Researcher: A tyrosine, with its broad ring and hydrogen-bonding tip, stands out in the largely helical site on this DUF1311 domain-containing protein from Dyella.

The target sequence is: MKTARLNTLLASLLLIGPAAAQVASYDCANAATSTERAICASPSLGRKDVMVTTYYDLLLHLKPATAGMAYREFDDRLRNEQRQFLATRNACGANTSCLEKSYDDRLAVLRKTVGRNAAVVFDRPTTP

The starting minibinder is: MTQEEIFLIFLEEFETMSLKEAIRKFFAFAEKVLENGDAEDLRYFGLMALLIYRRFEATKGQDGFTKEEQEEFKAKFKKAKKAVEILEKQSQ

Predicted structure:
């Protein structure tokens, strides 16, 4: 096949790719800041943003039957840490390397927190 | 490997794939777990389903999910949630 047919197929594949890069935890059509636009422009950052929101929302909604003062402090800490993360992330502006590090650091913390709470929730009896 | 270690490996893989890929892999594993899993396996399966559900909600419907895929996922999520609730009651 001639080079022109190969280029047409490659161009078609490239057009499909950008649609995935626009996924984030907010509507990328309404991205208002340089930070938000940079996240939407990167498939890696968009995926990481979705995963941060995924873990955060799970932890806010995963309430064991024995919740008490320790869980209230956990929820307050979780919300405070998320607020601090957003401030740190936004301070990156559109700097992709800064954003990647900020998201990686947050994901490491949240991933471990999800893993620890999974073991506690499923290993502990619950009282109806 | 412990079930916690297996779950942590799942989390790392889940973070690096698209939502559609993650859901397809989850459905493939779901059939094996539901056929052959014990109660402890069902607990981790339920948590994996919750993670996928939260990720789906976090995309605000932007991740190219077809209506059929959404309905299939919701049905399997409902089964996983029910299985987790049953396991929690059995541990009273």
């Amino acid at each position: 096949m001639k080079t022109a047919r190969l280029n047409t197929l490659l161009a078609s594949l490239l057009l499909i790719g950008p649609a995935a890069a626009q996924v984030a935890s907010y509507d990328c059509a309404n991205a208002a800041t340089s930070t938000e636009r940079a996240i939407c422009a990167s498939p890696s950052l968009g995926r990481k943003d979705v995963m941060v929101t995924t873990y955060y929302d799970l932890l806010l909604h995963l309430k064991p039957a024995t919740a008490g003062m320790a869980y209230r402090e956990f929820d307050d800490r979780l919300r405070n840490e998320q607020r601090q993360f957003l401030a740190t992330r936004n301070a990156c502006g559109a700097n992709t390397s800064c954003l990647e590090k900020s998201y990686d650091d947050r994901l490491a913390v949240l991933r471990k927190t999800v893993g620890r709470n999974a073991a506690v929730v499923f290993d502990r009896p619950t009282t109806p | 490997m412990t079930q916690e270690e297996i779950f942590l490996i799942f989390l790392e893989e889940f973070e690096t794939m698209s939502l559609k890929e993650a859901i397809r892999k989850f459905f493939a594993f779901a059939e094996k777990v539901l056929e052959n899993g014990d109660a402890e396996d069902l607990r981790y399966f339920g948590l994996m389903a919750l993670l996928i559900y939260r990720r789906f909600e976090a995309t605000k419907g932007q991740d190219g999910f077809t209506k059929e895929e959404q309905e299939e996922f919701k049905a399997k999520f409902k089964k996983a949630k029910k299985a987790v609730e049953i396991l929690e009651k059995q541990s009273q």

Modeller: That tyrosine is the target's Y55, and the binder meets the site mainly through helices 1 and 3. All structures and binding changes here are computed predictions, not measurements. Each step makes one mutation in the binder and is compared with the best design so far.

Researcher: Binder L51, in helix 3, rests against target Y55 and L58. I'm tempted to drop L51Q from the panel. Would I miss a better binder?

Modeller: No, drop it; predicted binding declines sharply. The variant has no reliable placement on the target. Glutamine probably brings a polar amide into a spot suited to leucine's hydrophobic shape.

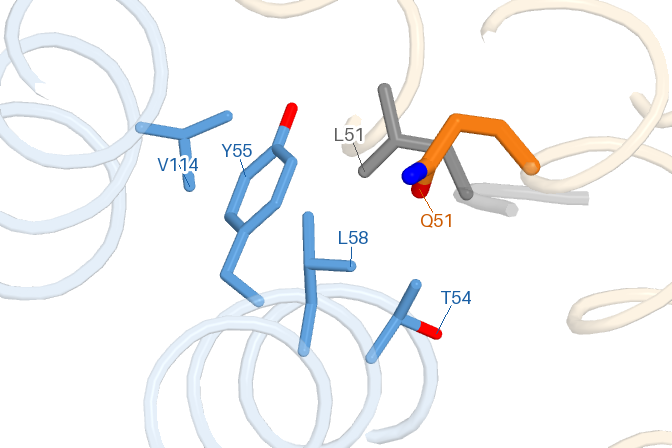
L51Q laid onto the earlier pose near target Y55 and L58, with the old side chain gray, the new one orange and target residues blue. Here and below, any dashes link polar atoms that lie close in one sampled model; the text counts only contacts that most of the models share.

Researcher: Binder E12, in helix 1, lies against target R111. What is your verdict on E12D: a help, a hindrance or neither?

Modeller: A large hindrance in the prediction, leaving the binding geometry uncertain. Aspartate keeps the charge but is one carbon shorter, so reach toward the arginine may matter.

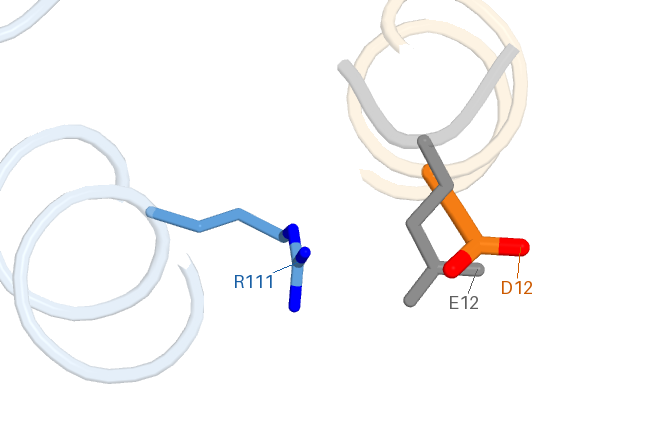
E12D beside target R111.

Researcher: Q92, at the binder's tail, has no lasting contact with the target. If I introduce Q92L, does binding go down?

Modeller: No, it is predicted to hold steady. The leucine finds no regular partner either. The binder shifts, with its L8 meeting target R111 and its E12 forming a salt bridge there, but without a net gain. We keep the starting design.

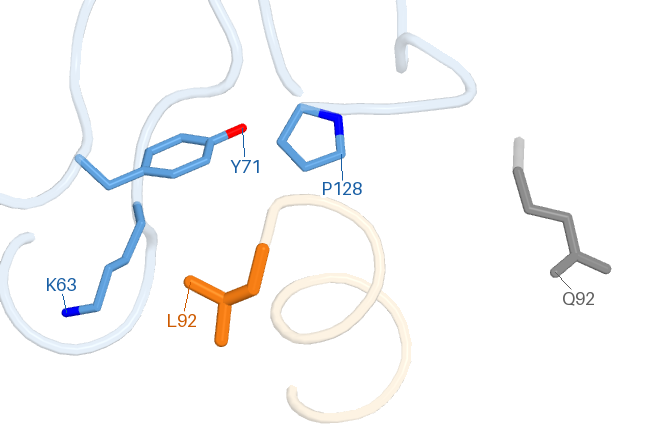
Q92L near target K63, Y71 and P128, with the old binder laid onto the new pose.

Researcher: Binder E4, in helix 1, only grazes target G115 and A119. Is E4R favourable or unfavourable?

Modeller: Strongly unfavourable for predicted binding, with no dependable bound arrangement. Such light contacts hardly explain that. One possibility is that a positive charge is unwelcome near the target helix carrying R111, K112 and R116.

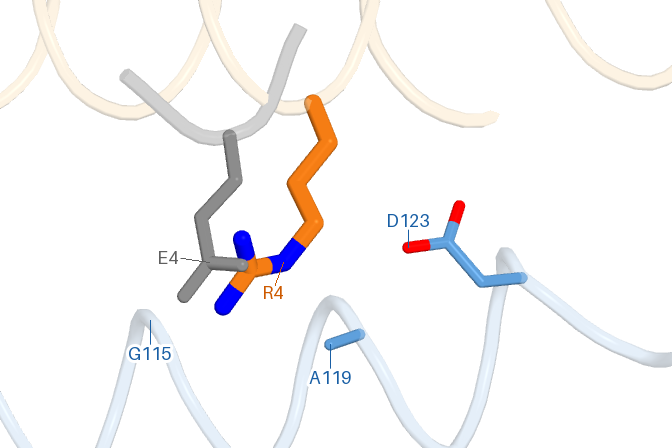
E4R with target G115, A119 and D123.

Researcher: Back to binder L51, against target Y55 and L58. Would skipping L51F cost me a better binder?

Modeller: No, modelled binding falls steeply, and the docking becomes uncertain. Phenylalanine is hydrophobic, so greasiness alone seems insufficient. Its wide, rigid ring may not fit where the branched leucine does.

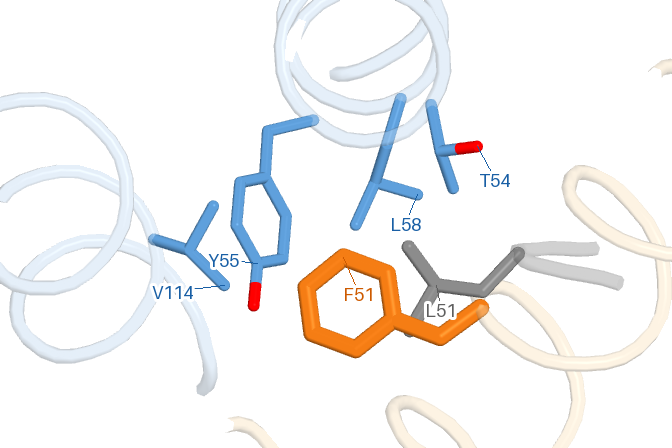
L51F among target T54, Y55, L58 and V114.

Researcher: Binder R55, in helix 3, stretches across target V50, M51 and T54. Does R55F help, hinder or do neither?

Modeller: It hinders predicted binding severely, and no trustworthy complex emerges. Arginine has a long, flexible hydrocarbon stem that can lie along such residues while its charged tip stays hydrated. A ring probably cannot follow that path.

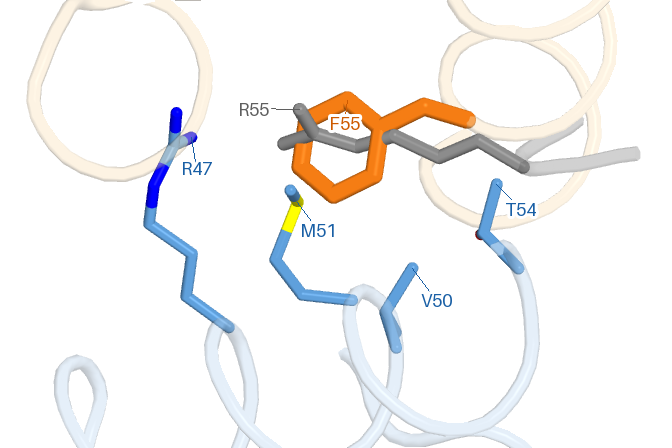
R55F beside target R47, V50, M51 and T54.

Researcher: And if R55W replaces that same arginine over target V50, M51 and T54, does binding go down?

Modeller: Yes, the prediction drops a long way, again without a settled placement. Tryptophan offers more hydrophobic surface, but it is bulkier still and presumably no better at imitating a slender chain.

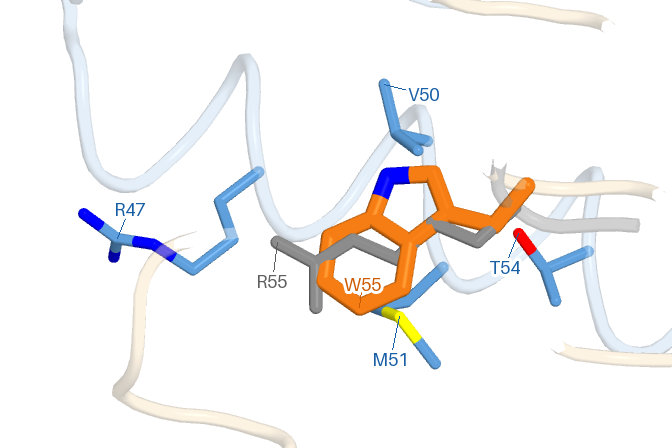
R55W laid onto the earlier pose near target R47, V50, M51 and T54.

Researcher: L51G removes the binder side chain touching target Y55 and L58. Tell me whether that is favourable.

Modeller: Very unfavourable, as modelled, and the binder's position is unresolved. Glycine would leave a hollow where leucine sits, and its flexibility may also weaken helix 3.

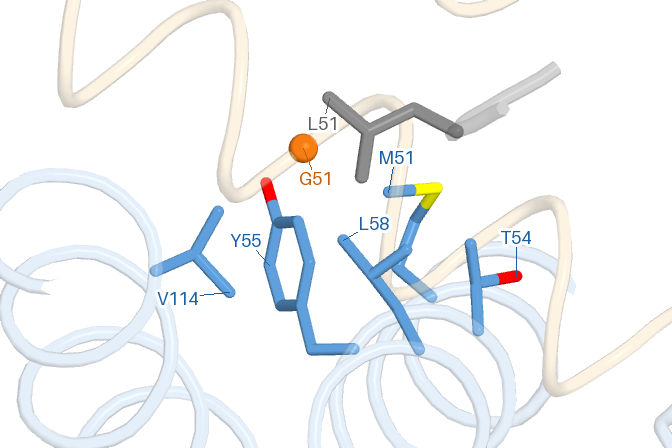
L51G laid onto the earlier pose near target M51, Y55, L58 and V114.

Researcher: E4K changes the binder glutamate that brushes target G115 and A119. If I leave it off the panel, do I miss an improvement?

Modeller: No, expected binding is far weaker, with no credible docking. Lysine and arginine fare alike, which supports the charge explanation, although it doesn't separate losing the acid from adding a base.

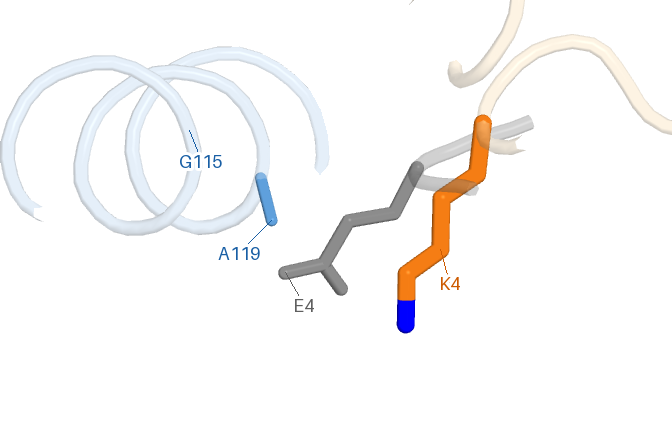
E4K laid onto the earlier pose near target G115 and A119.

Researcher: Binder E15, in helix 1, touches target M51 and Y55, hydrogen-bonds to that tyrosine and forms a salt bridge with target R111. Your verdict on E15W?

Modeller: A major hindrance to predicted binding, and the interface can't be placed with confidence. Tryptophan lacks the carboxylate that serves both polar partners, and its bulk may crowd them too.

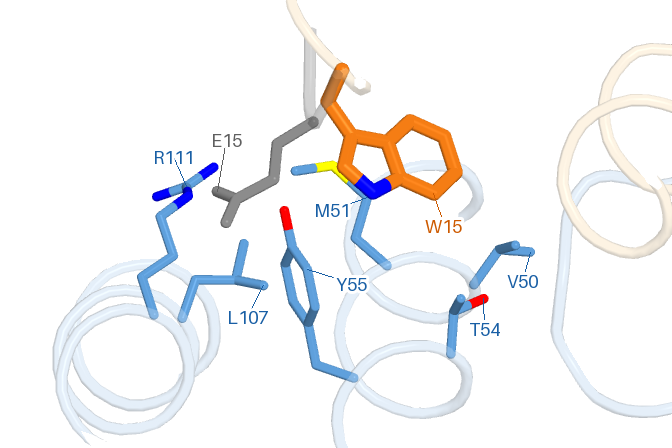
E15W among target M51, Y55, L107 and R111.

Researcher: Binder K60, in a loop, just skims target S25. Does binding fall with K60F?

Modeller: No, computed binding stays about level. The phenylalanine has no consistent target contact. The pose moves, and binder F26, Y53 and F56 meet target L10, L9 and I16, respectively, in a hydrophobic stretch near its N-terminus. Those contacts bring no net benefit, so K60 stays.

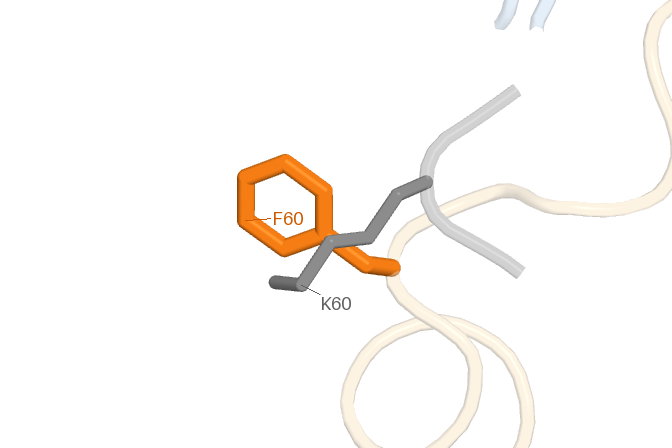
K60F, with the old binder laid onto the new pose and no target residue close enough to draw.

Researcher: Binder R54, in helix 3, leans on target T54 and H61. Is R54H favourable or unfavourable?

Modeller: Neither; it looks neutral in the prediction. Histidine touches target D57 and L58 instead, apparently trading one set of contacts for a comparable one. The arginine seems replaceable, but the starting design remains the best design so far.

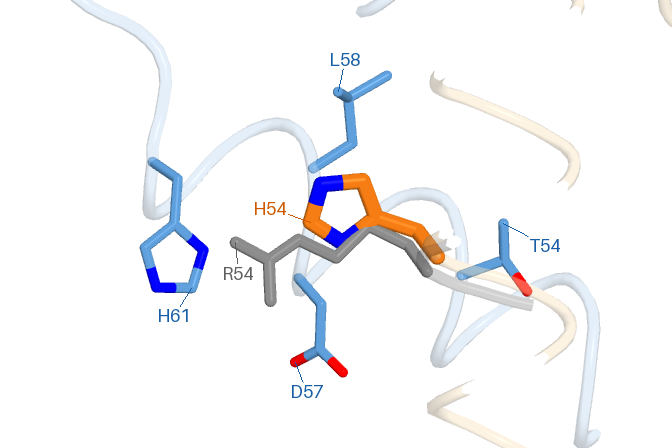
R54H with target T54, D57, L58 and H61.

Researcher: E15D alters the binder glutamate that touches target M51 and bonds to target Y55 and R111. Would dropping it mean missing a better binder?

Modeller: No, predicted binding deteriorates greatly, and no arrangement is convincing. The charge survives, but the shorter side chain probably cannot reach both the tyrosine and the arginine. Together with E15W, this suggests that length and chemistry both count.

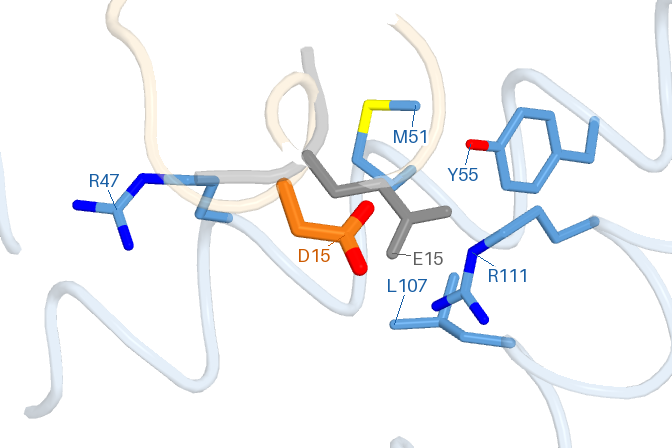
E15D laid onto the earlier pose near target M51, Y55 and R111.

Researcher: Take binder R54 again, against target T54 and H61. Is R54F a help, a hindrance or neither?

Modeller: A help: predicted binding improves, and this becomes the best design so far. The pose adjusts, and phenylalanine contacts target T54, D57, L58 and H61, combining the partners of arginine and histidine. A larger, less polar ring than histidine's probably covers this patch more fully.

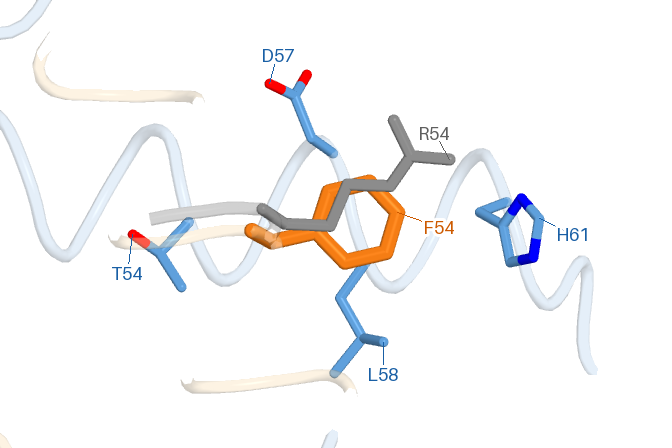
R54F against target T54, D57, L58 and H61, with the old binder laid onto the new pose.

Researcher: With R54F carried forward, suppose I introduce L51S at the binder leucine facing target Y55 and L58. Does binding go down?

Modeller: Yes, it drops heavily in the prediction, and the bound geometry is unclear. Serine is small and polar, so it likely leaves the space unfilled. Glutamine, phenylalanine, glycine and serine all point to a need for leucine's size and character.

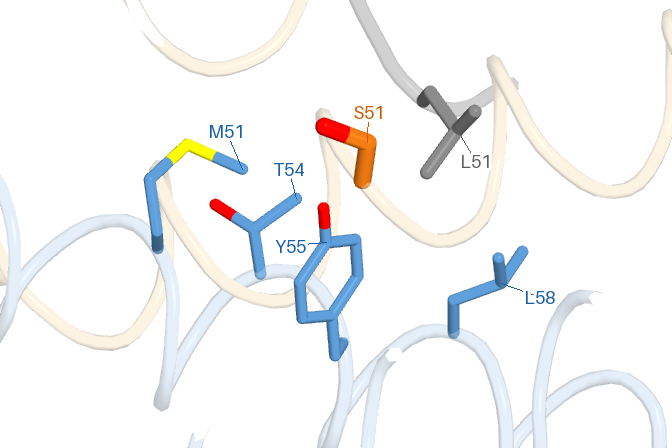
L51S laid onto the earlier pose near target M51, T54, Y55 and L58.

Researcher: Binder E72, in helix 4, makes no persistent target contact. State whether E72Q is favourable or unfavourable.

Modeller: Neither; modelled binding is about the same. The binder repositions, but glutamine also stays clear of the target, so this charge seems to matter little. The mutation isn't kept.

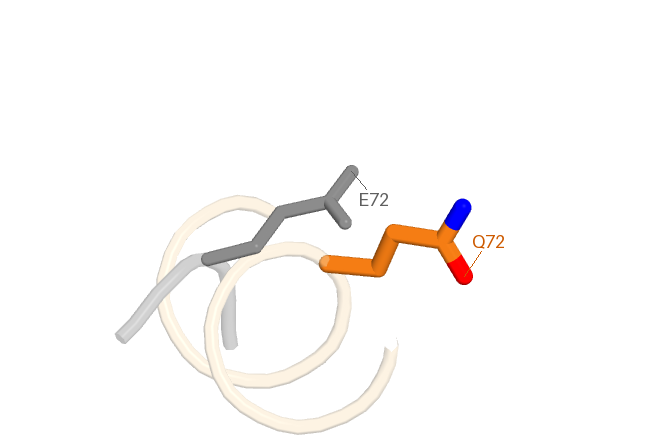
E72Q, with the old binder laid onto the new pose and no target residue within drawing distance.

Researcher: Binder R55 now lies along target M51 and T54. I'm tempted to leave out R55E. Would I lose a better binder?

Modeller: No, leave it out; predicted binding is much poorer, with no well-defined complex. An acid might seem suited to the nearby target R47, but glutamate fares like the aromatics. Arginine's combination of length, flexibility and positive charge may be hard to replace.

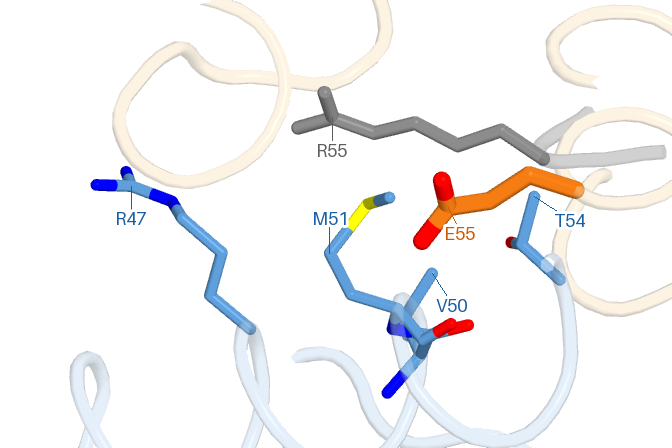
R55E laid onto the earlier pose near target R47, V50, M51 and T54.

Researcher: Binder T16, in helix 1, makes only glancing contact with target R47. How do you judge T16E?

Modeller: Neither help nor hindrance to expected binding. Glutamate also only brushes that arginine, and opposite charges probably gain little from so loose an encounter. We keep T16.

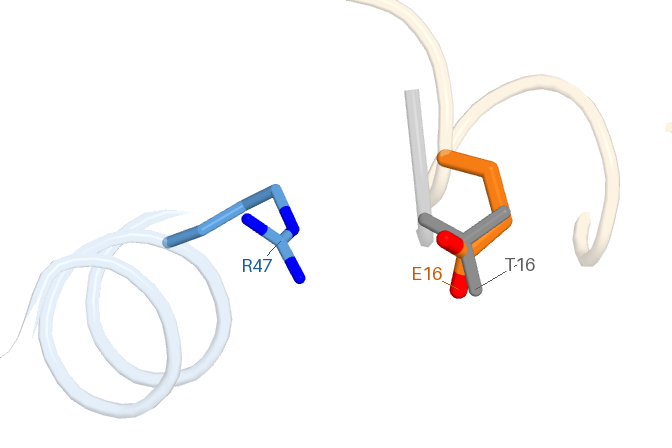
T16E near target R47.

Researcher: Binder L50, in helix 3, sits against target L58. If I introduce L50Q, does binding go down?

Modeller: No, predicted binding goes up, making this the best design so far. The pose shifts, and glutamine still touches target L58, so the contacts don't explain the gain. Perhaps its stem preserves the packing while its amide tolerates partial exposure to water.

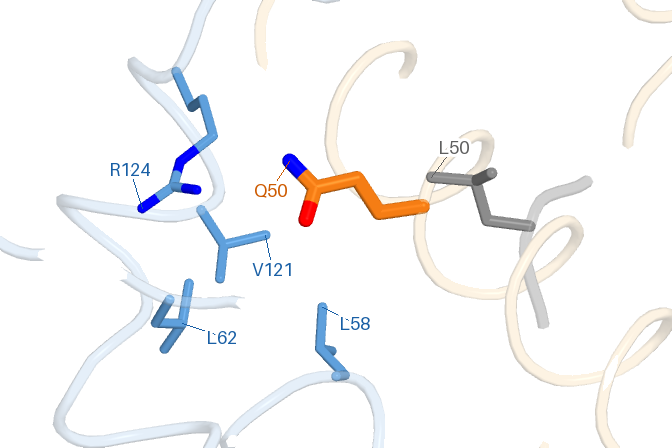
L50Q with target L58, L62, V121 and R124.

Researcher: Which design comes out best overall?

Modeller: The one carrying R54F and L50Q. It is predicted to bind far better than the start, with a confidently modelled interface.

Its sequence is: MTQEEIFLIFLEEFETMSLKEAIRKFFAFAEKVLENGDAEDLRYFGLMAQLIYFRFEATKGQDGFTKEEQEEFKAKFKKAKKAVEILEKQSQ

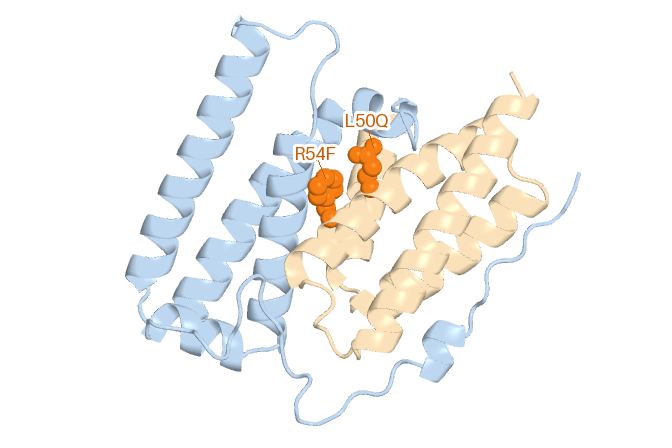
The final complex, with the target pale blue, the binder pale orange and the side chains changed from the start as orange spheres.

Researcher: So what does this target want from a binder?

Modeller: The predictions favour closely fitted side chains on two helices. In binder helix 3, they prefer leucine at 51 against target Y55, and arginine at 55 along target M51 and T54, despite the like charge of target R47 nearby. They favour phenylalanine at binder position 54, spanning target T54, D57, L58 and H61, and glutamine over leucine at binder position 50.

In binder helix 1, they favour full-length glutamates: E15 for target Y55 and R111, and E12 for target R111. Binder E4 is also worth keeping, and ends up against target G115 and R116. Binder F7, L11 and L47 add hydrophobic contacts around target V114, A118 and F122, though no step tests them.

The predictions argue against shortening the acids at binder positions 12 and 15, putting tryptophan at 15 or a positive charge at 4, replacing L51, or placing an aromatic or an acid at 55. The mutations at binder positions 16, 60, 72 and 92, which touch the target lightly or not at all, offer no predicted gain.